The starting design is a 63-residue minibinder that lays a helix and a short strand against an MmcB family DNA repair protein from Algihabitans. Every structure and outcome here is a computational prediction, untested by experiment.

Target: MRSSRQRHGLGAANETAPSLASNVTDHCDQPLTANRLTQEVTRGVARLFDAMGFASLPEVPLANGRRLDLLALGEGGALWAVEIKTSIADFRGDRKWPDYLEFCERLYFAVPLDFPQDILPMEQGLIVADAYDARILRNPGDRKLPAARRKALTLRFARLAAKRLLYGQPGYGQAG

Starting binder: MDEERRESQRRFAKAFYRVAKRQIANGRLPEDEKFPAVTPDGELLKLTNKEYLEYLKEYLRRR

Computed backbone of the complex, before any changes:
Amino acid sequence: MRSSRQRHGLGAANETAPSLASNVTDHCDQPLTANRLTQEVTRGVARLFDAMGFASLPEVPLANGRRLDLLALGEGGALWAVEIKTSIADFRGDRKWPDYLEFCERLYFAVPLDFPQDILPMEQGLIVADAYDARILRNPGDRKLPAARRKALTLRFARLAAKRLLYGQPGYGQAG
Amino acid sequence: MDEERRESQRRFAKAFYRVAKRQIANGRLPEDEKFPAVTPDGELLKLTNKEYLEYLKEYLRRR
Repeated sequence: MRSSRQRHGLGAANETAPSLASNVTDHCDQPLTANRLTQEVTRGVARLFDAMGFASLPEVPLANGRRLDLLALGEGGALWAVEIKTSIADFRGDRKWPDYLEFCERLYFAVPLDFPQDILPMEQGLIVADAYDARILRNPGDRKLPAARRKALTLRFARLAAKRLLYGQPGYGQAG
Repeated sequence: MDEERRESQRRFAKAFYRVAKRQIANGRLPEDEKFPAVTPDGELLKLTNKEYLEYLKEYLRRR
């Protein structure tokens, strides 16, 4: 039985929220703006790393079930991780970034130019970027990566790159 | 094409200069360590944060 309160709240029927704190599909899904800014920062960082002789891949699944925003592979086998933060809420709501430390020799936070950098941990690296340019402002301390972990992650990087190339990922930045 | 790229580079430089100058003054960024910087011509240089700010100051003066 429908109540008059439901009718009052329904200017458009497809606005019926599924229920709770999660805005699934019916509530003005706004991750596109944050997703776009993340893509722009990723592109700027990837371009900087390319100039430095690093290959990089976005959205890398790790063995612990997490997904890293960007993984960079250097000529000598260096494995550097980048986590992209585009807002204060993005950083303060993220309790998972320490889980990436065991999968890299360096972790950088990469942020847009207007991000309040002071909230970021001083022990990690810092990159600022937009869609075209990026700059490392601070390096982290180097961490040791066990040889078995390095080998596994390098193989994961290579296999992921080959798979993405095979399935035709248009606009994937490494072709251009 | 080059004009659009240069305008983007100038916007980046202007915003970066403002933010980084404050961060260096507050002791939040290292002053002596060198970091990669890509010039508008695509050359990779290694500059301290202070050297990079001086580069940007000169770059922004050119018009």

The binder's first helix rests Phe12 and Phe16 on a surface around target Leu113. In the following loop, binder Arg28 forms a salt bridge with target Asp118. The binder's first strand then runs along the target strand containing Arg135, Ile136 and Leu137, while its second strand reaches target Met52. This design is the first baseline, and each mutant is built on and compared with the best design so far.

## Mutant 1

Ser8Asp + Pro36Ser is expected to be a weaker binder. Asp8 only grazes target Tyr132, against which the serine packed. Ser36 keeps target Met52 and makes a backbone hydrogen bond with Ile136, but loses the proline's packing on that residue. Binder Val38 gains contacts, so the thinner packing at the substituted sites is only a possible explanation.

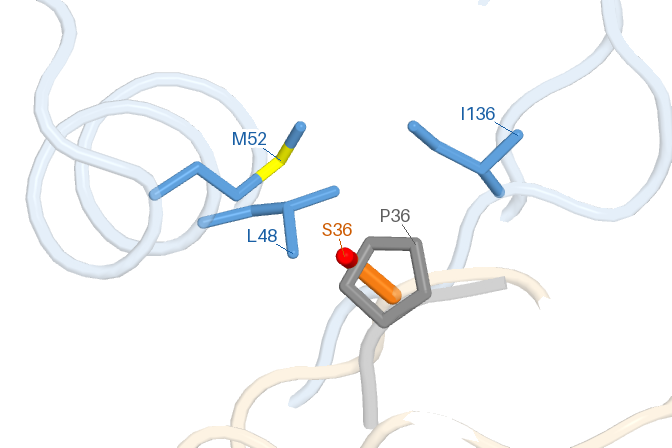
Pro36Ser beside target Leu48, Met52 and Ile136, with the old side chain gray, the new one orange and target residues blue. Dashes in these pictures mark polar contacts in a single prediction; the discussion ignores those that don't recur across predictions.

## Mutant 2

Leu29Ile is predicted to be beneficial and becomes the baseline. Both side chains pack on target Leu137. Next door, binder Arg28 gains a hydrogen bond to the backbone of target Leu120, although binder Pro36 comes off Ile136. The β-branched isoleucine may settle the loop in a way that better places the arginine.

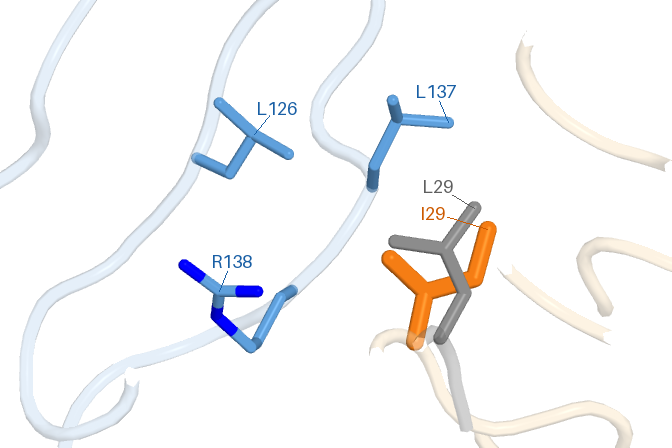
Leu29Ile with target Leu126, Leu137 and Arg138.

## Mutant 3

With Gln23Lys + Ala37Trp, predicted affinity is much lower. Lys23 trades a hydrogen bond to target Asp118 for a salt bridge and packs on Gln117, which looks reasonable. However, Trp37 scarcely reaches target Arg135, where the alanine packed, and binder Arg28 loses its new bond to Leu120. The indole may be too bulky for this strand position, though either substitution could be responsible.

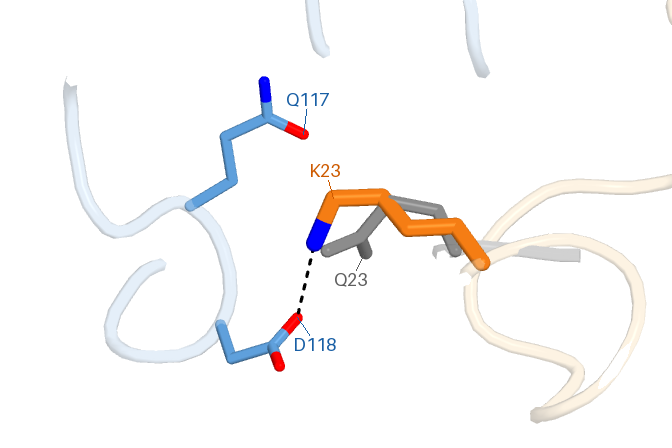
Gln23Lys with target Gln117 and Asp118.

## Mutant 4

Phe12Glu + Phe16Asp + Ala37Tyr brings a large predicted loss. The two phenylalanines covered target Leu113 and Val128. Their acidic replacements leave that patch as the binder takes a different pose, with Glu12 pairing with target Lys151, Asp16 bonding to the backbone of Ala147 and Ala148, and Tyr37 bonding to Arg149. Carboxylates are probably poor partners for the original site, which is partly hydrophobic and already holds Asp130 and Asp133.

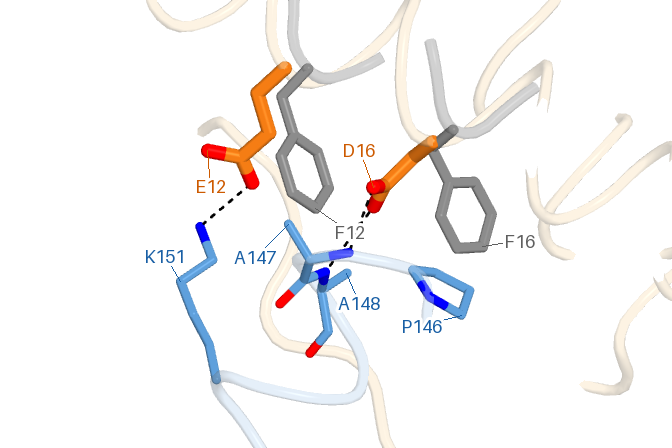
Phe12Glu + Phe16Asp near target Pro146, Ala147, Ala148 and Lys151, with the old binder laid onto the new pose.

## Mutant 5

Ala15Val + Glu33Ala is inferior by the computed score. Val15 packs on target Leu113 just as the alanine did, while Ala33 cannot replace the glutamate's hydrogen bond to target Asn139. Binder Phe12 also loses Asp133 and Ala134. The missing bond, a nudge to the helix from valine, or both could account for the result.

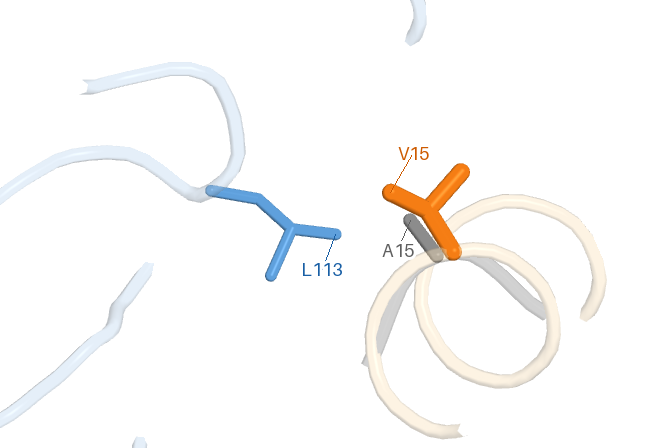
Ala15Val beside target Leu113, with the old binder laid onto the new pose.

## Mutant 6

Ser8Ala + Phe35Leu + Ala37Ser gives a predicted gain, and all three substitutions are carried forward. Ala8 still packs on target Tyr132, and Ser37 on Arg135. Leu35 gives up the phenylalanine's contacts with target Arg138 and Asn139, but keeps Ile136 and Leu137 and adds a hydrogen bond from its backbone to Arg135. Binder Pro36 now pairs backbone to backbone with Ile136. The smaller residue at 35 may let the strands sit closer, but its contribution is not isolated.

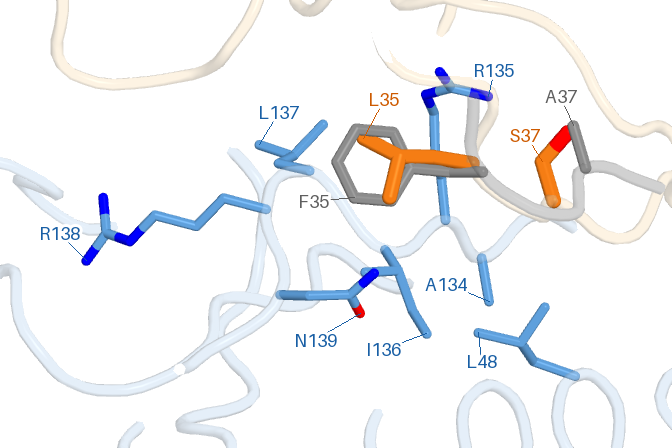
Phe35Leu + Ala37Ser along target Ala134 to Asn139, with target Leu48 also drawn.

## Mutant 7

Leu44Val + Leu47Asp + Tyr52Glu is predicted to be strongly deleterious. The shorter Val44 keeps target Ala51 but no longer reaches target Met52. Binder Asp47 loses the backbone hydrogen bond that the leucine made to target Arg135, and binder Glu52 hardly meets the arginine on which the tyrosine packed. Binder Leu35 loses its bond to Arg135 too. Acids might seem natural partners, but this arginine appears to be held by backbone bonds and packing, and neither acid forms a salt bridge.

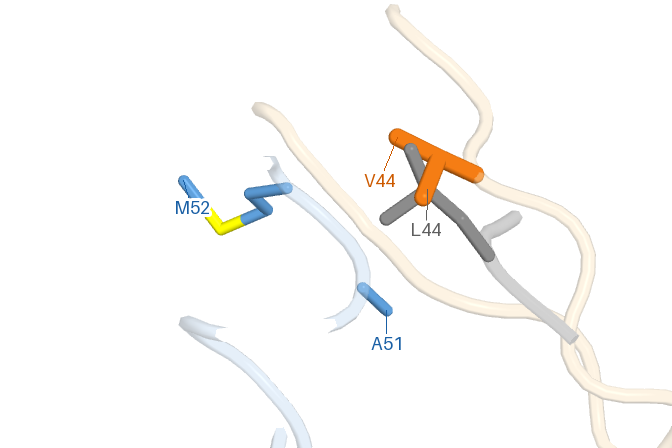
Leu44Val with target Ala51 and Met52.

## Mutant 8

Arg5Glu + Phe16Arg is expected to be a stronger binder and takes over as the baseline. Position 5 packs on target Tyr132 either way. Arg16 gives up the phenylalanine's contacts with target Val128, Arg135 and Leu137, but keeps Leu113 and forms salt bridges with Asp130 and Asp133. The helix contacts shift: binder Phe12 leaves Leu113 and joins Gln9 on Tyr132, while binder Val19 picks up Leu113. Arginine plausibly suits this mixed surface, with its aliphatic stem on the leucine and its charge on the acids, although Glu5 may share the credit.

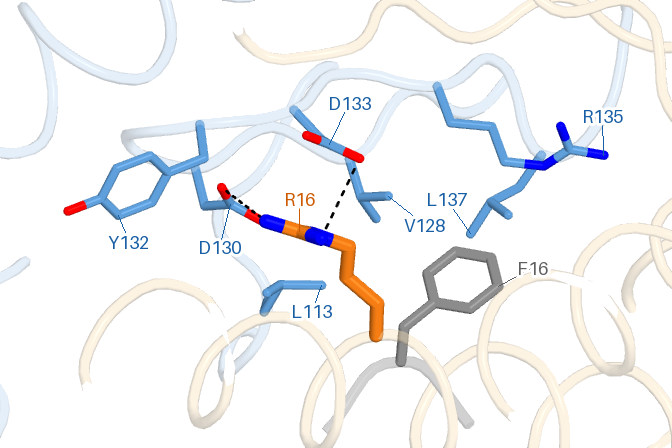
Phe16Arg among target Leu113, Val128, Asp130, Tyr132, Asp133, Arg135 and Leu137.

## Mutant 9

Predicted affinity falls steeply with Leu35His + Asn49Trp, and no reliable pose emerges. In the baseline, Leu35 packs on target Ile136 and Leu137, while Asn49 hydrogen-bonds to Arg135 and the Leu137 backbone. A polar ring at 35 and a bulky indole at 49 could each disturb the hold on this strand, but there are no trustworthy new contacts to show how.

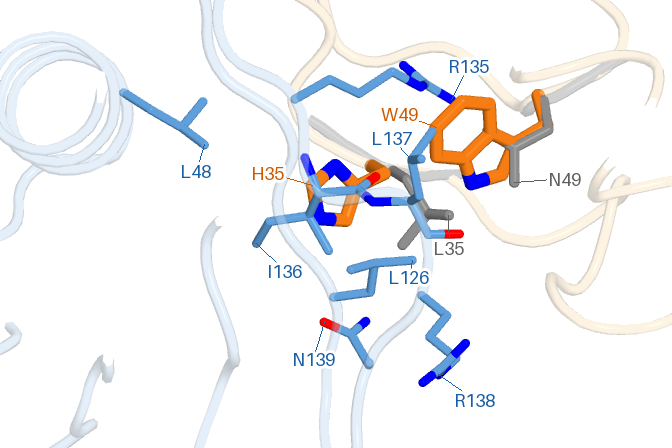
Leu35His + Asn49Trp laid onto the baseline pose, near target Arg135 to Asn139.

## Mutant 10

Arg28Met + Pro36Ile is expected to be a much weaker binder. Arg28 bridged to target Asp118, bonded to the backbones of Asp118 and Leu120, and packed on Met122, whereas Met28 makes no lasting contact. Binder Gln23 loses its hold on Gln117 and Asp118 as well. Ile36 retains target Met52 and the backbone pairing with Ile136, though not the packing on it. Release of the loop seems the likelier cause.

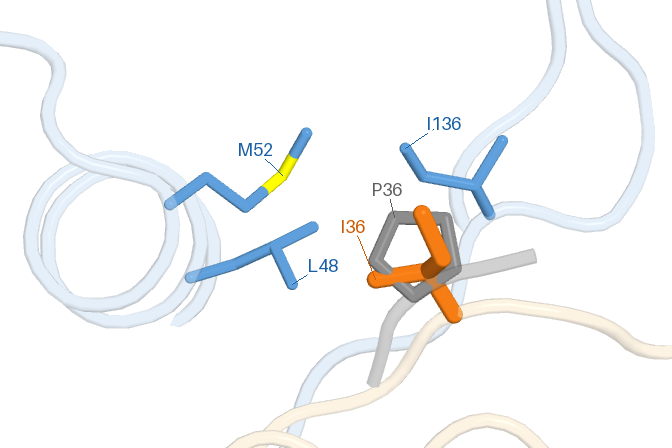
Pro36Ile with target Leu48, Met52 and Ile136.

## Mutant 11

Gln9Leu + Asp41Leu + Thr48Gly is far inferior by the computed score, and the binder cannot be placed with confidence. In the baseline, Gln9 packs on target Tyr132, Asp41 just brushes target Arg47, and the backbone of binder Thr48 bonds to Arg135. Glycine could loosen that backbone, but these modest contacts do not explain so large a change.

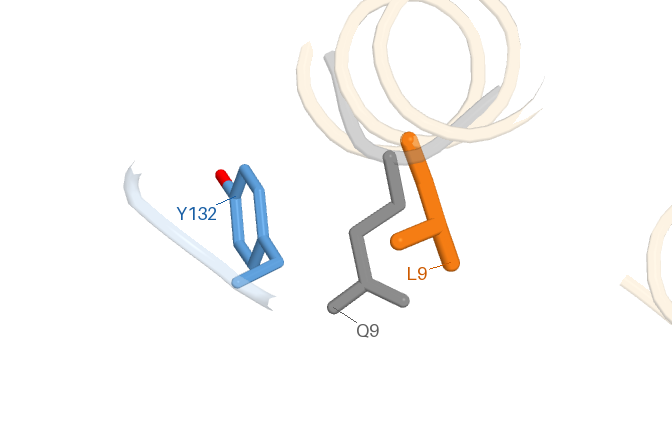
Gln9Leu beside target Tyr132, with the mutant laid onto the baseline pose.

## Mutant 12

For Phe12Thr + Glu33Arg, the predicted loss is large. Phe12 packed on target Asp130 and Tyr132, while Thr12 only skims Leu113 and Asp130, probably because it is too short to fill the space. Arg33 drops the hydrogen bond to target Asn139. Binder Gln23 and Arg28 also lose hydrogen bonds to Asp118, so the disturbance spreads beyond the substituted sites.

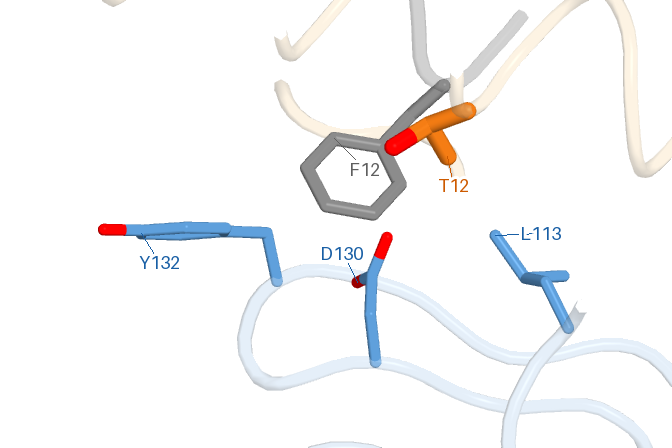
Phe12Thr with target Leu113, Asp130 and Tyr132.

## Mutant 13

Arg16Leu + Thr48Trp has a far lower predicted affinity. Leu16 gives up both salt bridges and takes the hydrophobic contacts that Phe16 once made, while binder Phe12 returns from target Tyr132 to Leu113. Binder Trp48 loses the backbone bond to Arg135 and makes only glancing contact with it. Both the helix and the hold on the target strand may be paying a price.

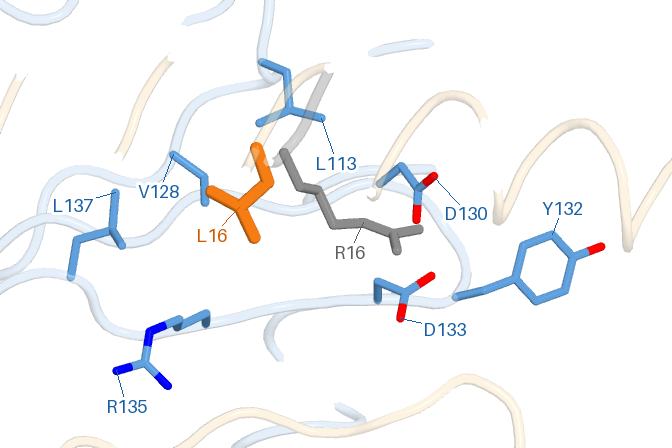
Arg16Leu among target Leu113, Val128, Asp130, Tyr132, Asp133, Arg135 and Leu137.

## Mutant 14

Glu5Tyr + Arg16Ser + Glu33Met is predicted to be deleterious. Tyr5 keeps the packing on target Tyr132, but Ser16 makes no stable contact, and Met33 merely brushes Asn139 where the glutamate bonded to it. Binder Phe12 again moves back to target Leu113. The repetition suggests that the charged side chain at 16 helps set how the helix lies.

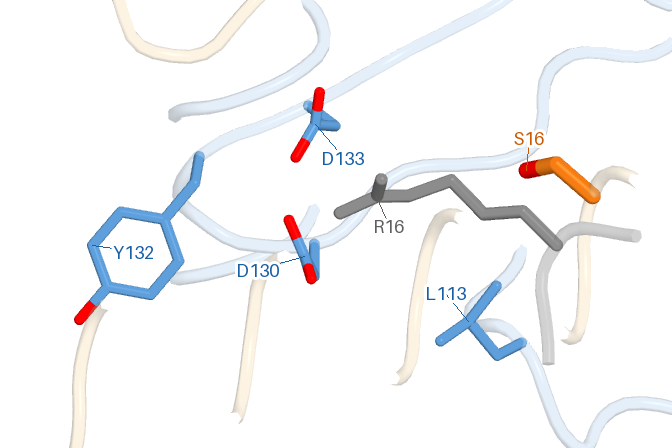
Arg16Ser with target Leu113, Asp130, Tyr132 and Asp133.

## Mutant 15

Arg16Lys + Arg28Leu + Leu35Phe produces a large predicted loss. Lys16 preserves both salt bridges and the contact with target Leu113, which points suspicion elsewhere. Leu28 still packs on target Asp118 and Met122, but lacks the arginine's salt bridge and side-chain hydrogen bonds, and binder Gln23 loses its bond to Asp118. Phe35 regains Arg138 and Asn139 while losing the backbone bond to Arg135. Extra packing apparently does not make up for these polar contacts.

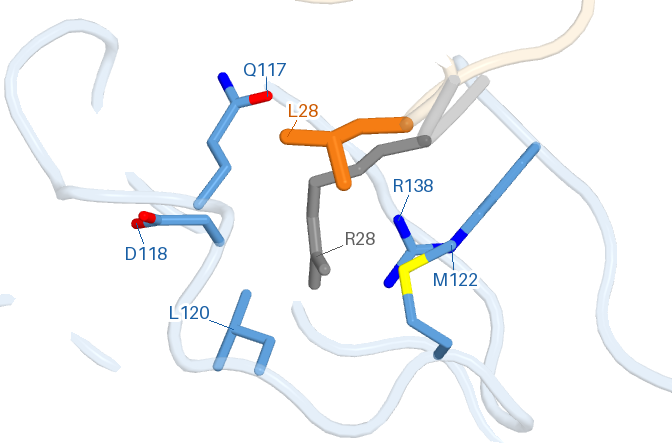
Arg28Leu with target Gln117, Asp118, Leu120, Met122 and Arg138.

## Mutant 16

Arg16Met + Gln23Arg + Arg28Glu is expected to be a weaker binder. Met16 packs on target Leu113, Val128 and Leu137 without salt bridges, and binder Phe12 shifts back once more. Arg23 bonds to Gln117 instead of Asp118 and lies near the like-charged target Arg138. Glu28 retains only its backbone bond to Arg138. The drop is smaller than with methionine or leucine at 28, which the contacts do not readily explain.

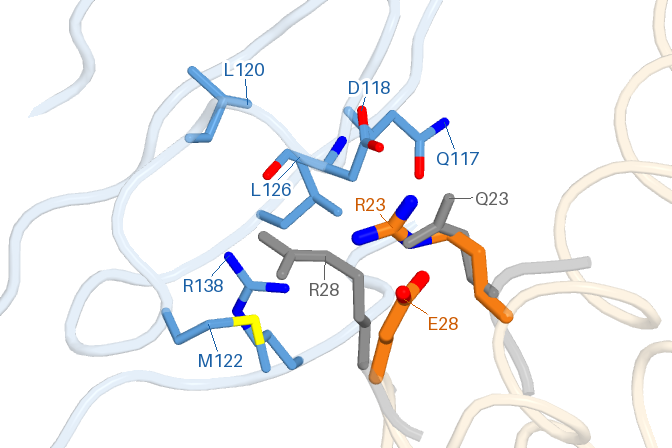
Gln23Arg + Arg28Glu with target Gln117, Asp118, Leu120, Met122, Leu126 and Arg138.

## The final design and its target

The best design is mutant 8, carrying Arg5Glu + Ser8Ala + Phe16Arg + Leu29Ile + Phe35Leu + Ala37Ser. Its interface is confidently modelled, and it is expected to be a much stronger binder than the start.

Final binder: MDEEEREAQRRFAKARYRVAKRQIANGRIPEDEKLPSVTPDGELLKLTNKEYLEYLKEYLRRR

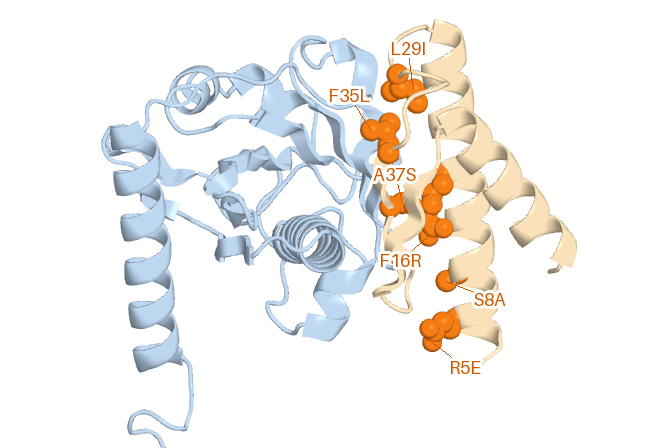
The whole final complex, with the target pale blue, the binder pale orange and side chains that differ from the start as orange spheres.

Only Leu29Ile was tested alone, so most preferences are inferred from combinations. On the binder's first helix, the predictions favor an aromatic residue at 12 against target Tyr132, and a long, positive side chain at 16 that crosses Leu113 to reach Asp130 and Asp133. Around target Asp118 they favor Gln23 and Arg28, with isoleucine at 29 on Leu137. Further along the loop, they favor Glu33 bonding to target Asn139.

Along the target strand, they favor close backbone pairing, with binder Leu35, Pro36 and a small residue at 37, while binder Val38 and Leu44 cover the target helix around Ala51. Binder Leu47, Thr48, Asn49 and Tyr52 are best kept, since they surround target Arg135 with hydrogen bonds and packing. The predictions argue against acids at binder positions 12 and 16, bulky rings at 37, 48 or 49, and trading the charged contacts of either Arg16 or Arg28 for hydrophobic packing alone.